Target, a phage tail protein or one domain of it: MDYNSIIQTVLGLIREETGHAVIVANGTGKQPVYPFCTYTVTSPYLPQHRGIEEQGVLTEDIELVFSFTWVSNSHIEAISLAQQTAAYFKTAEARQKLHDNGLAWVRNDGFGNRDTFITIDTERRHGFDTRFRTRVTHGEANAEVFDSVRIENTGG

Starting binder, a nanobody: QWQLVESGGGLVQAGGSLRLSCTASGFSISNVAMGWYRQTAGNEREWVALINSDGTTFYADSVKGRFTISRDNAKNTVYLQMNSLKPEDTAVYYCTAETLQRGLRIEQYWGQGTPVTVSS

Structure prediction before any mutation:
Amino acid sequence: MDYNSIIQTVLGLIREETGHAVIVANGTGKQPVYPFCTYTVTSPYLPQHRGIEEQGVLTEDIELVFSFTWVSNSHIEAISLAQQTAAYFKTAEARQKLHDNGLAWVRNDGFGNRDTFITIDTERRHGFDTRFRTRVTHGEANAEVFDSVRIENTGG
Amino acid sequence: QWQLVESGGGLVQAGGSLRLSCTASGFSISNVAMGWYRQTAGNEREWVALINSDGTTFYADSVKGRFTISRDNAKNTVYLQMNSLKPEDTAVYYCTAETLQRGLRIEQYWGQGTPVTVSS
């Protein structure tokens, strides 16, 4: 399993469905134009069973949880995008795209207001958590499945 | 040291086409998600398109059906084919590389930008 591929697939689906940027929460990069969505991976590895090991290769089903927050200068826009995103994962279209990338949507949780007192005069926040399931393998042939992708020879 | 270099921008009539290129040096794009943002008149950058390392593509609503993102890992290059261009597509186009860092944080790396002007 490749966390980079999973994260980019899920972010890409939200980007495509809504037409807006999705970035990491509390990032140091340049902020995109409102509205935009932020993400965190709150639970990256939730095993669903002990798995099956054959010839040194462990196969198991896991779940992972994303937390998404829509950020906008409009309260109604933040709510509407959060609702659109949450509902999108229930659609056959989204489920098919997830399945084509080895993912299954499980459920959404925690739909609600995410405003902060400090910024409420200038921006509004609304979000939810969403859970996905995938199958992973561990073994000599697939030792890199859990490795992160890095840009090799990164400057500075 | 790494670098992303965009090319292919310019002036084009409405309804026309341009192909942008972004070549990476100092790193391989093979395991990196590549994308494009654009920026008008001193505002924040707007997402345009992204292609994952496995070839899966995603597009903003404003460009879906008109723009096509593709990658050539052997040339370490990503492309944006822009067809049926409109004046509202006028912007500086930035190539991005998105890679997973520790803590499951996607970090974005940026090129210098290539200007595109679509005249009516």
């Amino acid at each position: 399993m490749d966390y980079n591929s999973i994260i980019q697939t899920v972010l890409g689906l939200i980007r495509e469905e809504t037409g807006h940027a999705v970035i990491v929460a509390n990032g140091t990069g340049k902020q995109p134009v409102y509205p935009f969505c932020t993400y965190t991976v709150t639970s990256p590895y939730l095993p669903q069973h002990r798995g099956i090991e054959e010839q040194g290769v462990l196969t198991e089903d896991i779940e992972l949880v994303f937390s998404f927050t829509w950020v906008s200068n409009s309260h109604i826009e933040a709510i509407s995008l959060a609702q659109q995103t949450a509902a999108y994962f229930k659609t056959a279209e989204a489920r098919q795209k997830l399945h084509d990338n080895g993912l299954a949507w499980v459920r959404n949780d925690g739909f609600g207001n995410r405003d902060t007192f400090i910024t409420i005069d200038t921006e509004r926040r609304h979000g939810f958590d969403t859970r996905f399931r995938t199958r992973v393998t561990h073994g000599e042939a697939n030792a890199e499945v859990f490795d992160s992708v890095r840009i090799e020879n990164t400057g500075g | 040291q790494w670098q992303l270099v965009e090319s292919g921008g310019g002036l084009v009539q409405a309804g026309g086409s341009l192909r942008l290129s972004c070549t990476a040096s100092g790193f391989s794009i093979s395991n990196v998600a590549m994308g494009w943002y654009r920026q008008t008149a001193g505002n924040e950058r707007e997402w345009v398109a992204l292609i994952n390392s496995d070839g899966t593509t995603f597009y903003a609503d404003s460009v879906k059906g008109r723009f096509t993102i593709s990658r050539d890992n052997a040339k370490n290059t990503v492309y944006l084919q822009m067809n049926s261009l409109k004046p509202e597509d006028t912007a500086v186009y930035y190539c991005t590389a998105e890679t997973l860092q520790r803590g499951l944080r996607i970090e974005q790396y940026w090129g210098q930008g290539t200007p595109v002007t679509v005249s009516s």

The site spans a helical face of the target, from Y3 to E16, and neighbouring strands and loops that include V24, N26, V33 and Y39. The nanobody meets it with its three CDR loops and part of its framework. All structures and binding effects here are computed, and none is measured.

Each design alters the template, meaning the best binder so far. Numbering is sequential along each chain and follows no antibody scheme. From here on, residues belong to the binder unless marked as the target's.

## Design 1: F58S/R102W

Does F58S/R102W improve binding to the target?

Prediction: No, it makes binding far worse.

In the template, F58 in CDR2 rests against target G12, L13 and E16, while R102 in CDR3 lies near the like charge of target R150. The variant has no reliable pose. Losing the aromatic ring may cost more than easing the repulsion gains, but the two changes are not separated here. The starting binder remains the template.

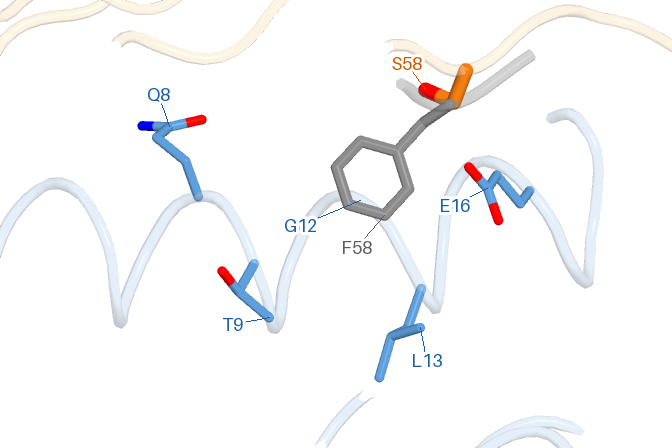
F58S with target Q8, T9, G12, L13 and E16, showing the old side chain in gray, the new one in orange and target residues in blue. Only one of the repeated predictions is pictured each time, with dashes for its possible hydrogen bonds; the text counts only contacts that most of the models share.

## Design 2: Q108I

At a best estimate, does Q108I strengthen, weaken or preserve binding?

Prediction: It strengthens binding, by this estimate.

Glutamine and isoleucine at this CDR3 position both only graze target I23. The pose shifts, however: framework E46 and W47 gain contacts with target V33 and H20 respectively, while F27 leaves target I151, and A33 and N52 leave target Q8. The benefit may come from this reseating. Q108I is carried forward.

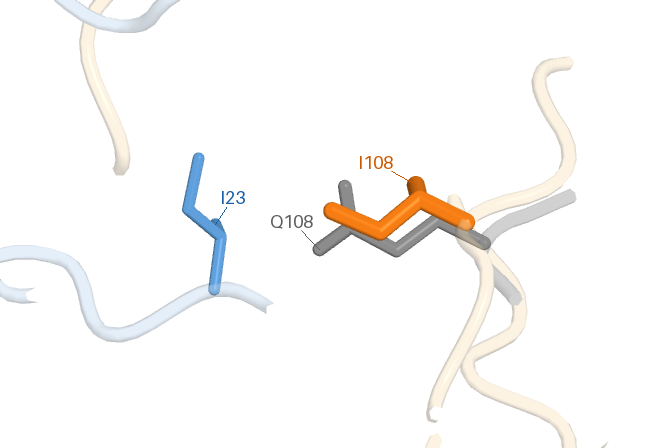
Q108I beside target I23.

## Design 3: F58K

Up, down or flat: how does F58K affect binding?

Prediction: Down, by a wide margin.

F58 covers target G12 and E16, and with lysine there the binder cannot be placed with confidence. Glycine leaves an exposed patch on a helix, which a flat ring probably covers better than a flexible, charged chain can. The template keeps F58.

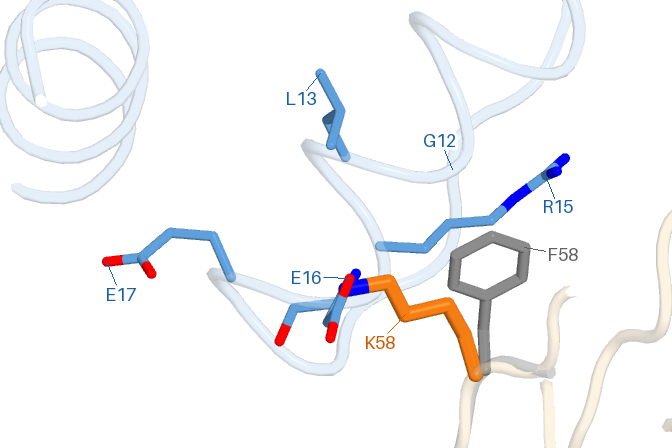
F58K laid onto the template's pose, with target G12, L13, R15, E16 and E17.

## Design 4: R105Y

What is R105Y likely to do to binding?

Prediction: Likely diminish it greatly.

R105 in CDR3 lies along target V24 and hydrogen-bonds to the backbone of target A25 and N26. No dependable complex emerges with tyrosine. Its rigid ring and single hydroxyl probably cannot replace arginine's flexible reach and several hydrogen-bond donors. The change is dropped.

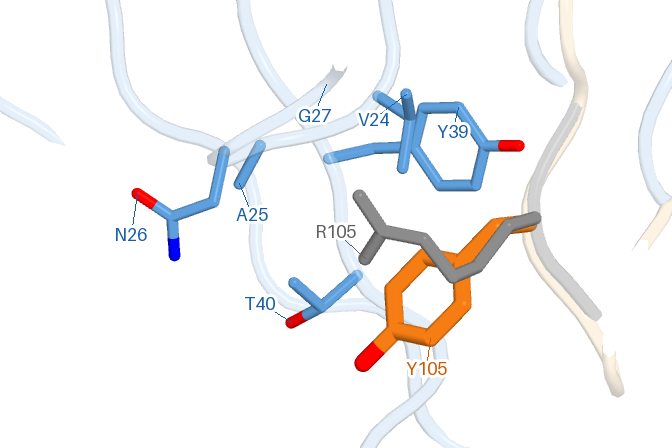
R105Y among target V24, A25, N26 and Y39.

## Design 5: D54N

Does D54N improve binding to the target?

Prediction: No, it is roughly neutral.

D54 in CDR2 only brushes target N101, whereas asparagine hydrogen-bonds to it. The pose shifts, and the new contacts include a hydrogen bond from N52 to target T9. Meanwhile R45 and E46 let go of target V33, and W47 trades target G19 for target E16. Gains and losses appear to cancel, and the template stands.

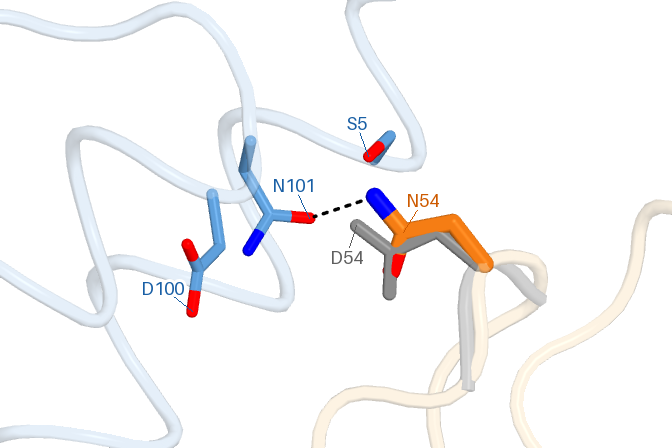
D54N with target S5, D100 and N101, the old binder laid onto the new pose.

## Design 6: V32I/R102P

Is V32I/R102P estimated to strengthen, weaken or preserve binding?

Prediction: The pair strengthens it.

Neither position 32 in CDR1 nor position 102 in CDR3 holds a steady target contact in the template or the variant. Elsewhere, E98 gains a hydrogen bond to target Q8. Proline may stiffen CDR3, and isoleucine may improve packing within the binder, but neither can be credited alone. Both join the template.

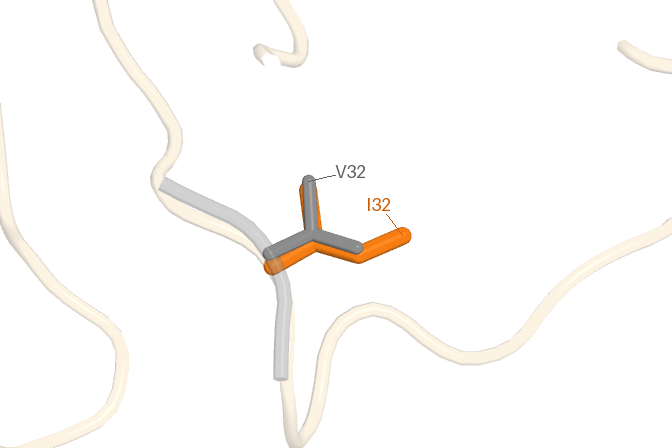
V32I, with no target residue close enough to draw.

## Design 7: L100M/E107F

Does binding go up, go down or stay flat with L100M/E107F?

Prediction: Down, and steeply.

Both changes are in CDR3. L100 touches target N4, and methionine reaches target I7 as well. E107 skims target V24, G27 and T28, while phenylalanine skims only the last. N52 also gains contact with target Q8. These contacts do not explain so large a loss, and neither change is kept.

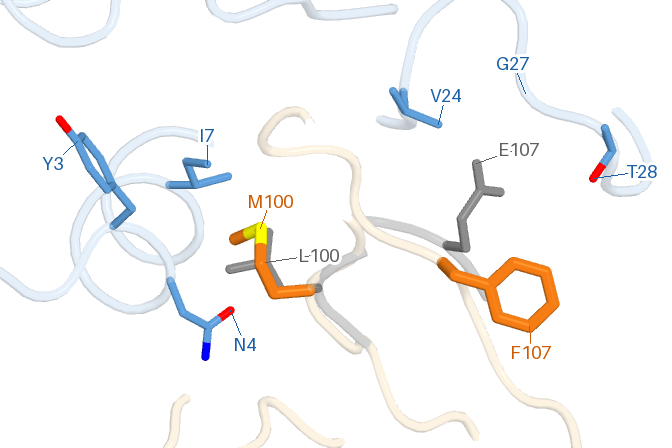
L100M/E107F with target Y3, N4, I7, V24, G27 and T28.

## Design 8: R105V/I106Y

What is the likely effect of R105V/I106Y on binding?

Prediction: Likely a large loss.

In the template, I106 in CDR3 nestles against target I7 and Q8, and its backbone hydrogen-bonds to target Y39. The variant finds no convincing pose. Valine cannot reproduce the bonds from R105 to target A25 and N26, and tyrosine may crowd the helix, though its share of the loss is unknown. The template is unchanged.

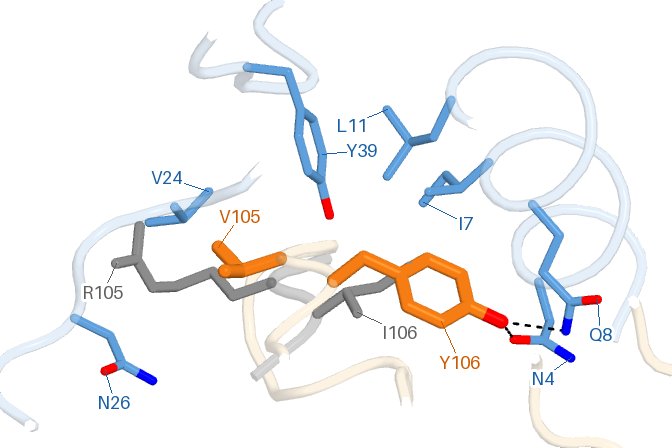
R105V/I106Y with target I7, Q8, L11, V24, N26 and Y39.

## Design 9: I32V/R105L

Does I32V/R105L improve binding to the target?

Prediction: No, binding becomes much worse.

I32V restores the starting residue at a position with no steady target contact, while R105L removes the side chain that bonds to target A25 and N26. The resulting pose is too uncertain to read. Leucine could in principle still cover target V24, so the missing polar tip is a plausible cause, although the reversion may contribute. The template retains I32 and R105.

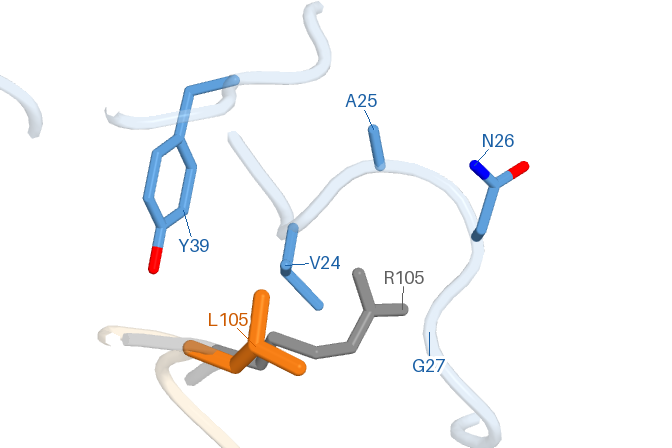
R105L near target V24, A25, N26, G27 and Y39.

## Design 10: R105Y/E107R

At a best estimate, does R105Y/E107R strengthen, weaken or preserve binding?

Prediction: It weakens binding severely, by this estimate.

Y105 still rests on target V24 but lacks the hydrogen bonds to target A25 and N26. R107 loses glutamate's light touch on target V24, G27 and T28. As the pose shifts, N52 and T57 form bonds to target T9 and K97 respectively, but the framework loses its hold on target K30 and V33. Covering target V24 seems insufficient, though both changes may matter. Neither is carried forward.

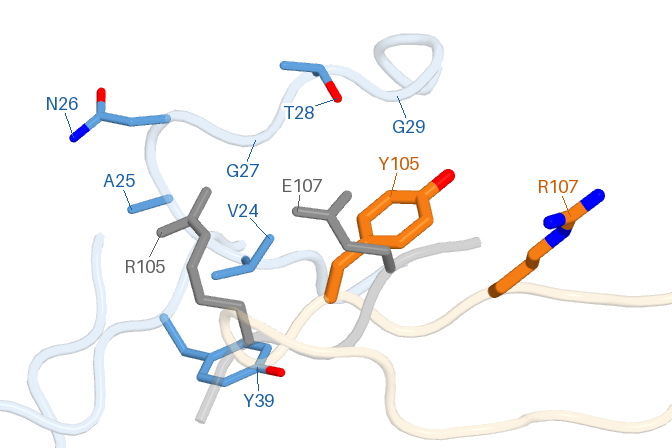
R105Y/E107R with target V24 through G29 and Y39.

## Design 11: Y59K

Up, down or flat: how does Y59K affect binding?

Prediction: Up.

Y59 in CDR2 sits at the rim of the interface, just brushing target R15 and G19. Lysine keeps only the faint contact with target G19. It generally suits exposed positions, but the contacts offer no clear reason for the gain. Y59K enters the template.

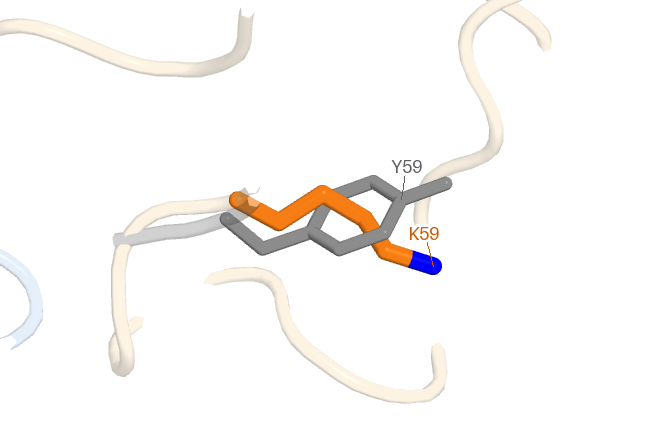
Y59K, with no target residue near enough to be shown.

## Design 12: R105Y

What is R105Y likely to do to binding in the current template?

Prediction: Likely diminish it sharply.

The template has acquired V32I/Y59K/R102P since Design 4, and R105 still lies on target V24 and bonds to target A25 and N26. Tyrosine again leaves the binder without a trustworthy pose, suggesting that those additions do not lessen its reliance on arginine. R105 stays.

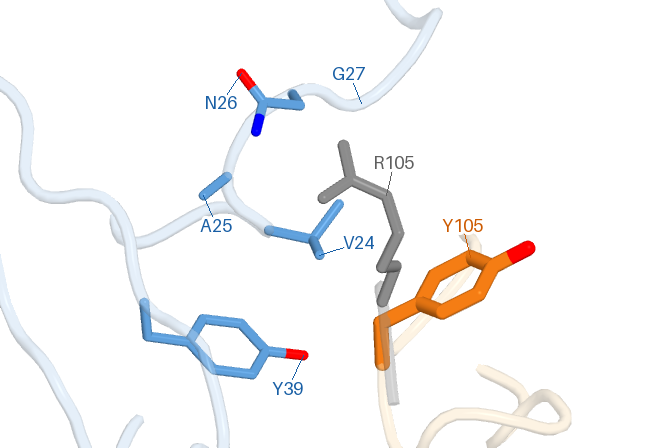
R105Y alongside target V24, A25, N26, G27 and Y39.

## Design 13: E98D

Does E98D improve binding to the target?

Prediction: No, it makes binding far worse.

E98 in CDR3 forms a salt bridge with target R15 and a hydrogen bond to target Q8. Aspartate still touches target Q8 but makes neither bond. It has the same charge and is one methylene shorter, so reach appears to be essential here. The template keeps E98.

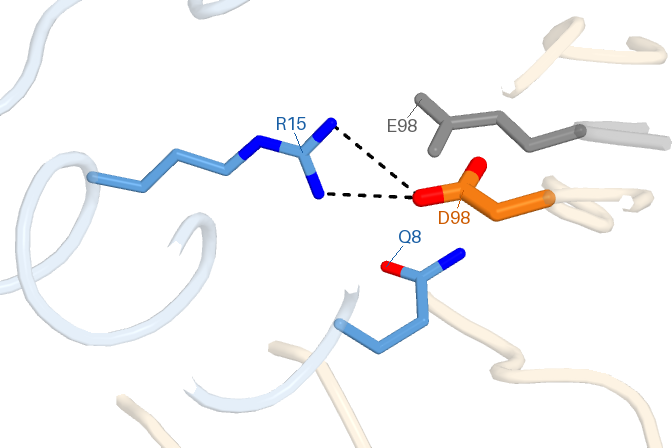
E98D with target Q8 and R15.

## Design 14: T57S/T99V

Is T57S/T99V estimated to strengthen, weaken or preserve binding?

Prediction: It strengthens binding, by this estimate.

T57S removes a methyl group in CDR2, and T99V swaps a hydroxyl for a methyl in CDR3. Neither position engages the target consistently, before or after, so the contacts leave the gain unexplained. An effect on the neighbouring F58 or E98 is conceivable. Both changes are carried forward.

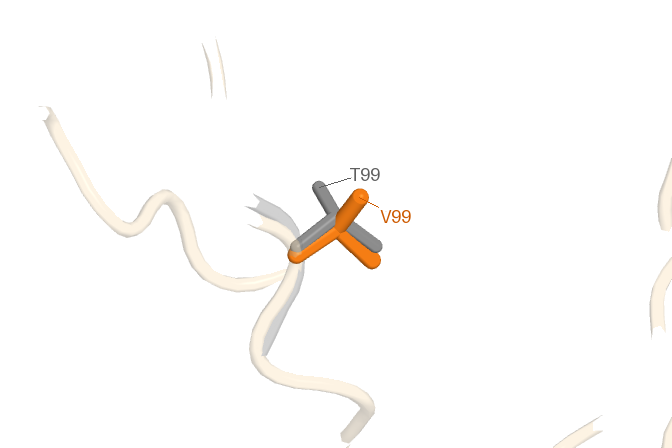
T99V, with no target residue within drawing distance.

## Design 15: L50F/E98K

Does binding go up, go down or stay flat with L50F/E98K?

Prediction: Down, by a long way.

Both template residues meet target R15, L50 in CDR2 by packing and E98 through its salt bridge. The variant cannot be reliably placed. Lysine would bring a positive charge toward that arginine, and phenylalanine might crowd it, but their effects cannot be told apart. The template stands.

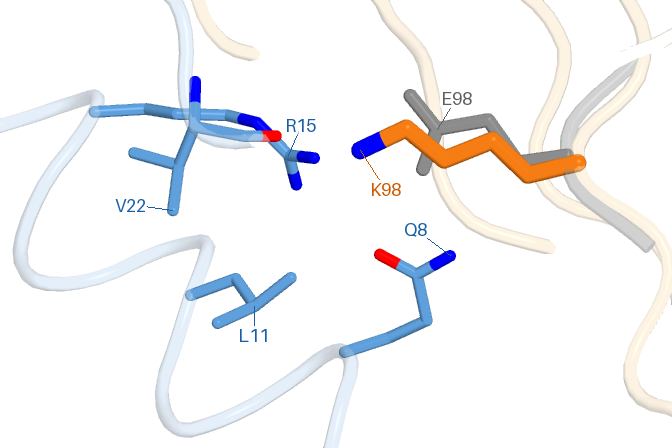
E98K laid onto the template's pose, with target Q8, L11, R15 and V22.

## Design 16: F58G/E98D

What is F58G/E98D likely to do to binding?

Prediction: Likely diminish it greatly.

Glycine removes the ring that covers target G12, R15 and E16, and aspartate shortens the side chain that bonds to target Q8 and R15. No credible pose results. E98D alone already brings a large predicted loss, so the cost of F58G is uncertain. Neither change is kept.

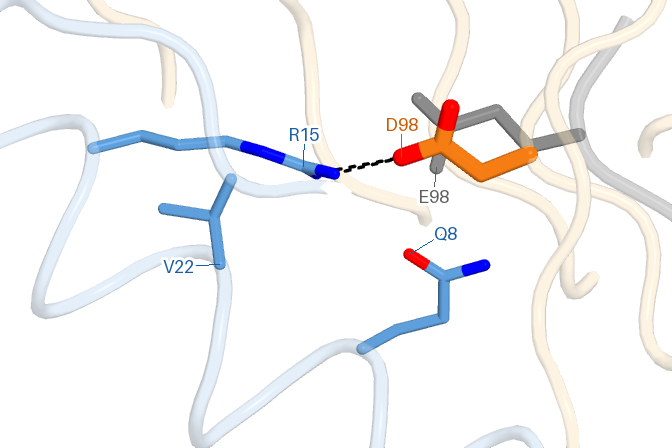
E98D near target Q8, R15 and V22.

## What the predictions favor

The best overall is Design 14, which carries V32I/T57S/Y59K/T99V/R102P/Q108I and is predicted to bind far better than the start, with a confidently modelled interface.

Its sequence: QWQLVESGGGLVQAGGSLRLSCTASGFSISNIAMGWYRQTAGNEREWVALINSDGTSFKADSVKGRFTISRDNAKNTVYLQMNSLKPEDTAVYYCTAEVLQPGLRIEIYWGQGTPVTVSS

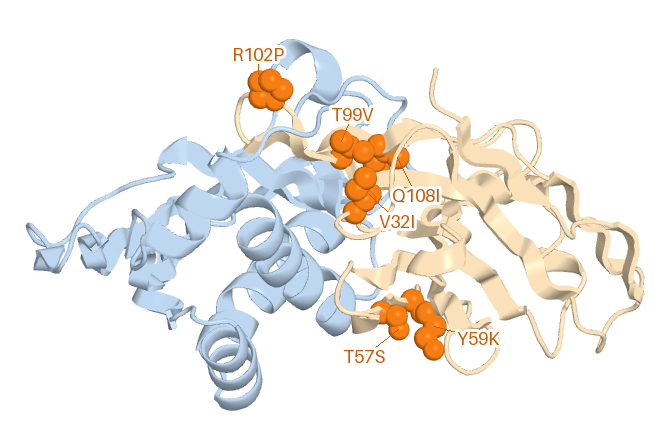
The whole final complex, with the target in pale blue, the binder in pale orange and the side chains that differ from the start as orange spheres.

The predictions favor three side chains most clearly. Position 58 suits an aromatic ring lying over target G12, R15 and E16. Position 98 calls for glutamate, long enough to bond to target Q8 and R15. Position 105 calls for arginine, which covers target V24 while bonding to the backbone of target A25 and N26.

Around these, the modelled interface uses hydrophobic side chains: W47 and L50 at target R15, L100 at target N4, L104 at target Y3, V41 and P44, and I106 at target I7 and Q8. E107 hydrogen-bonds to target T28, and framework residues 44 to 46 hold target V33. None of these is changed alone, so their individual requirements are less certain.

The predicted gains all come from positions with little or no direct contact, which makes the rim and the loop-supporting residues the more promising places to vary. The changes to avoid are replacing the ring at 58 with a small or charged residue, shortening the acid at 98 or reversing its charge, and trading the arginine at 105 for an aromatic or aliphatic side chain.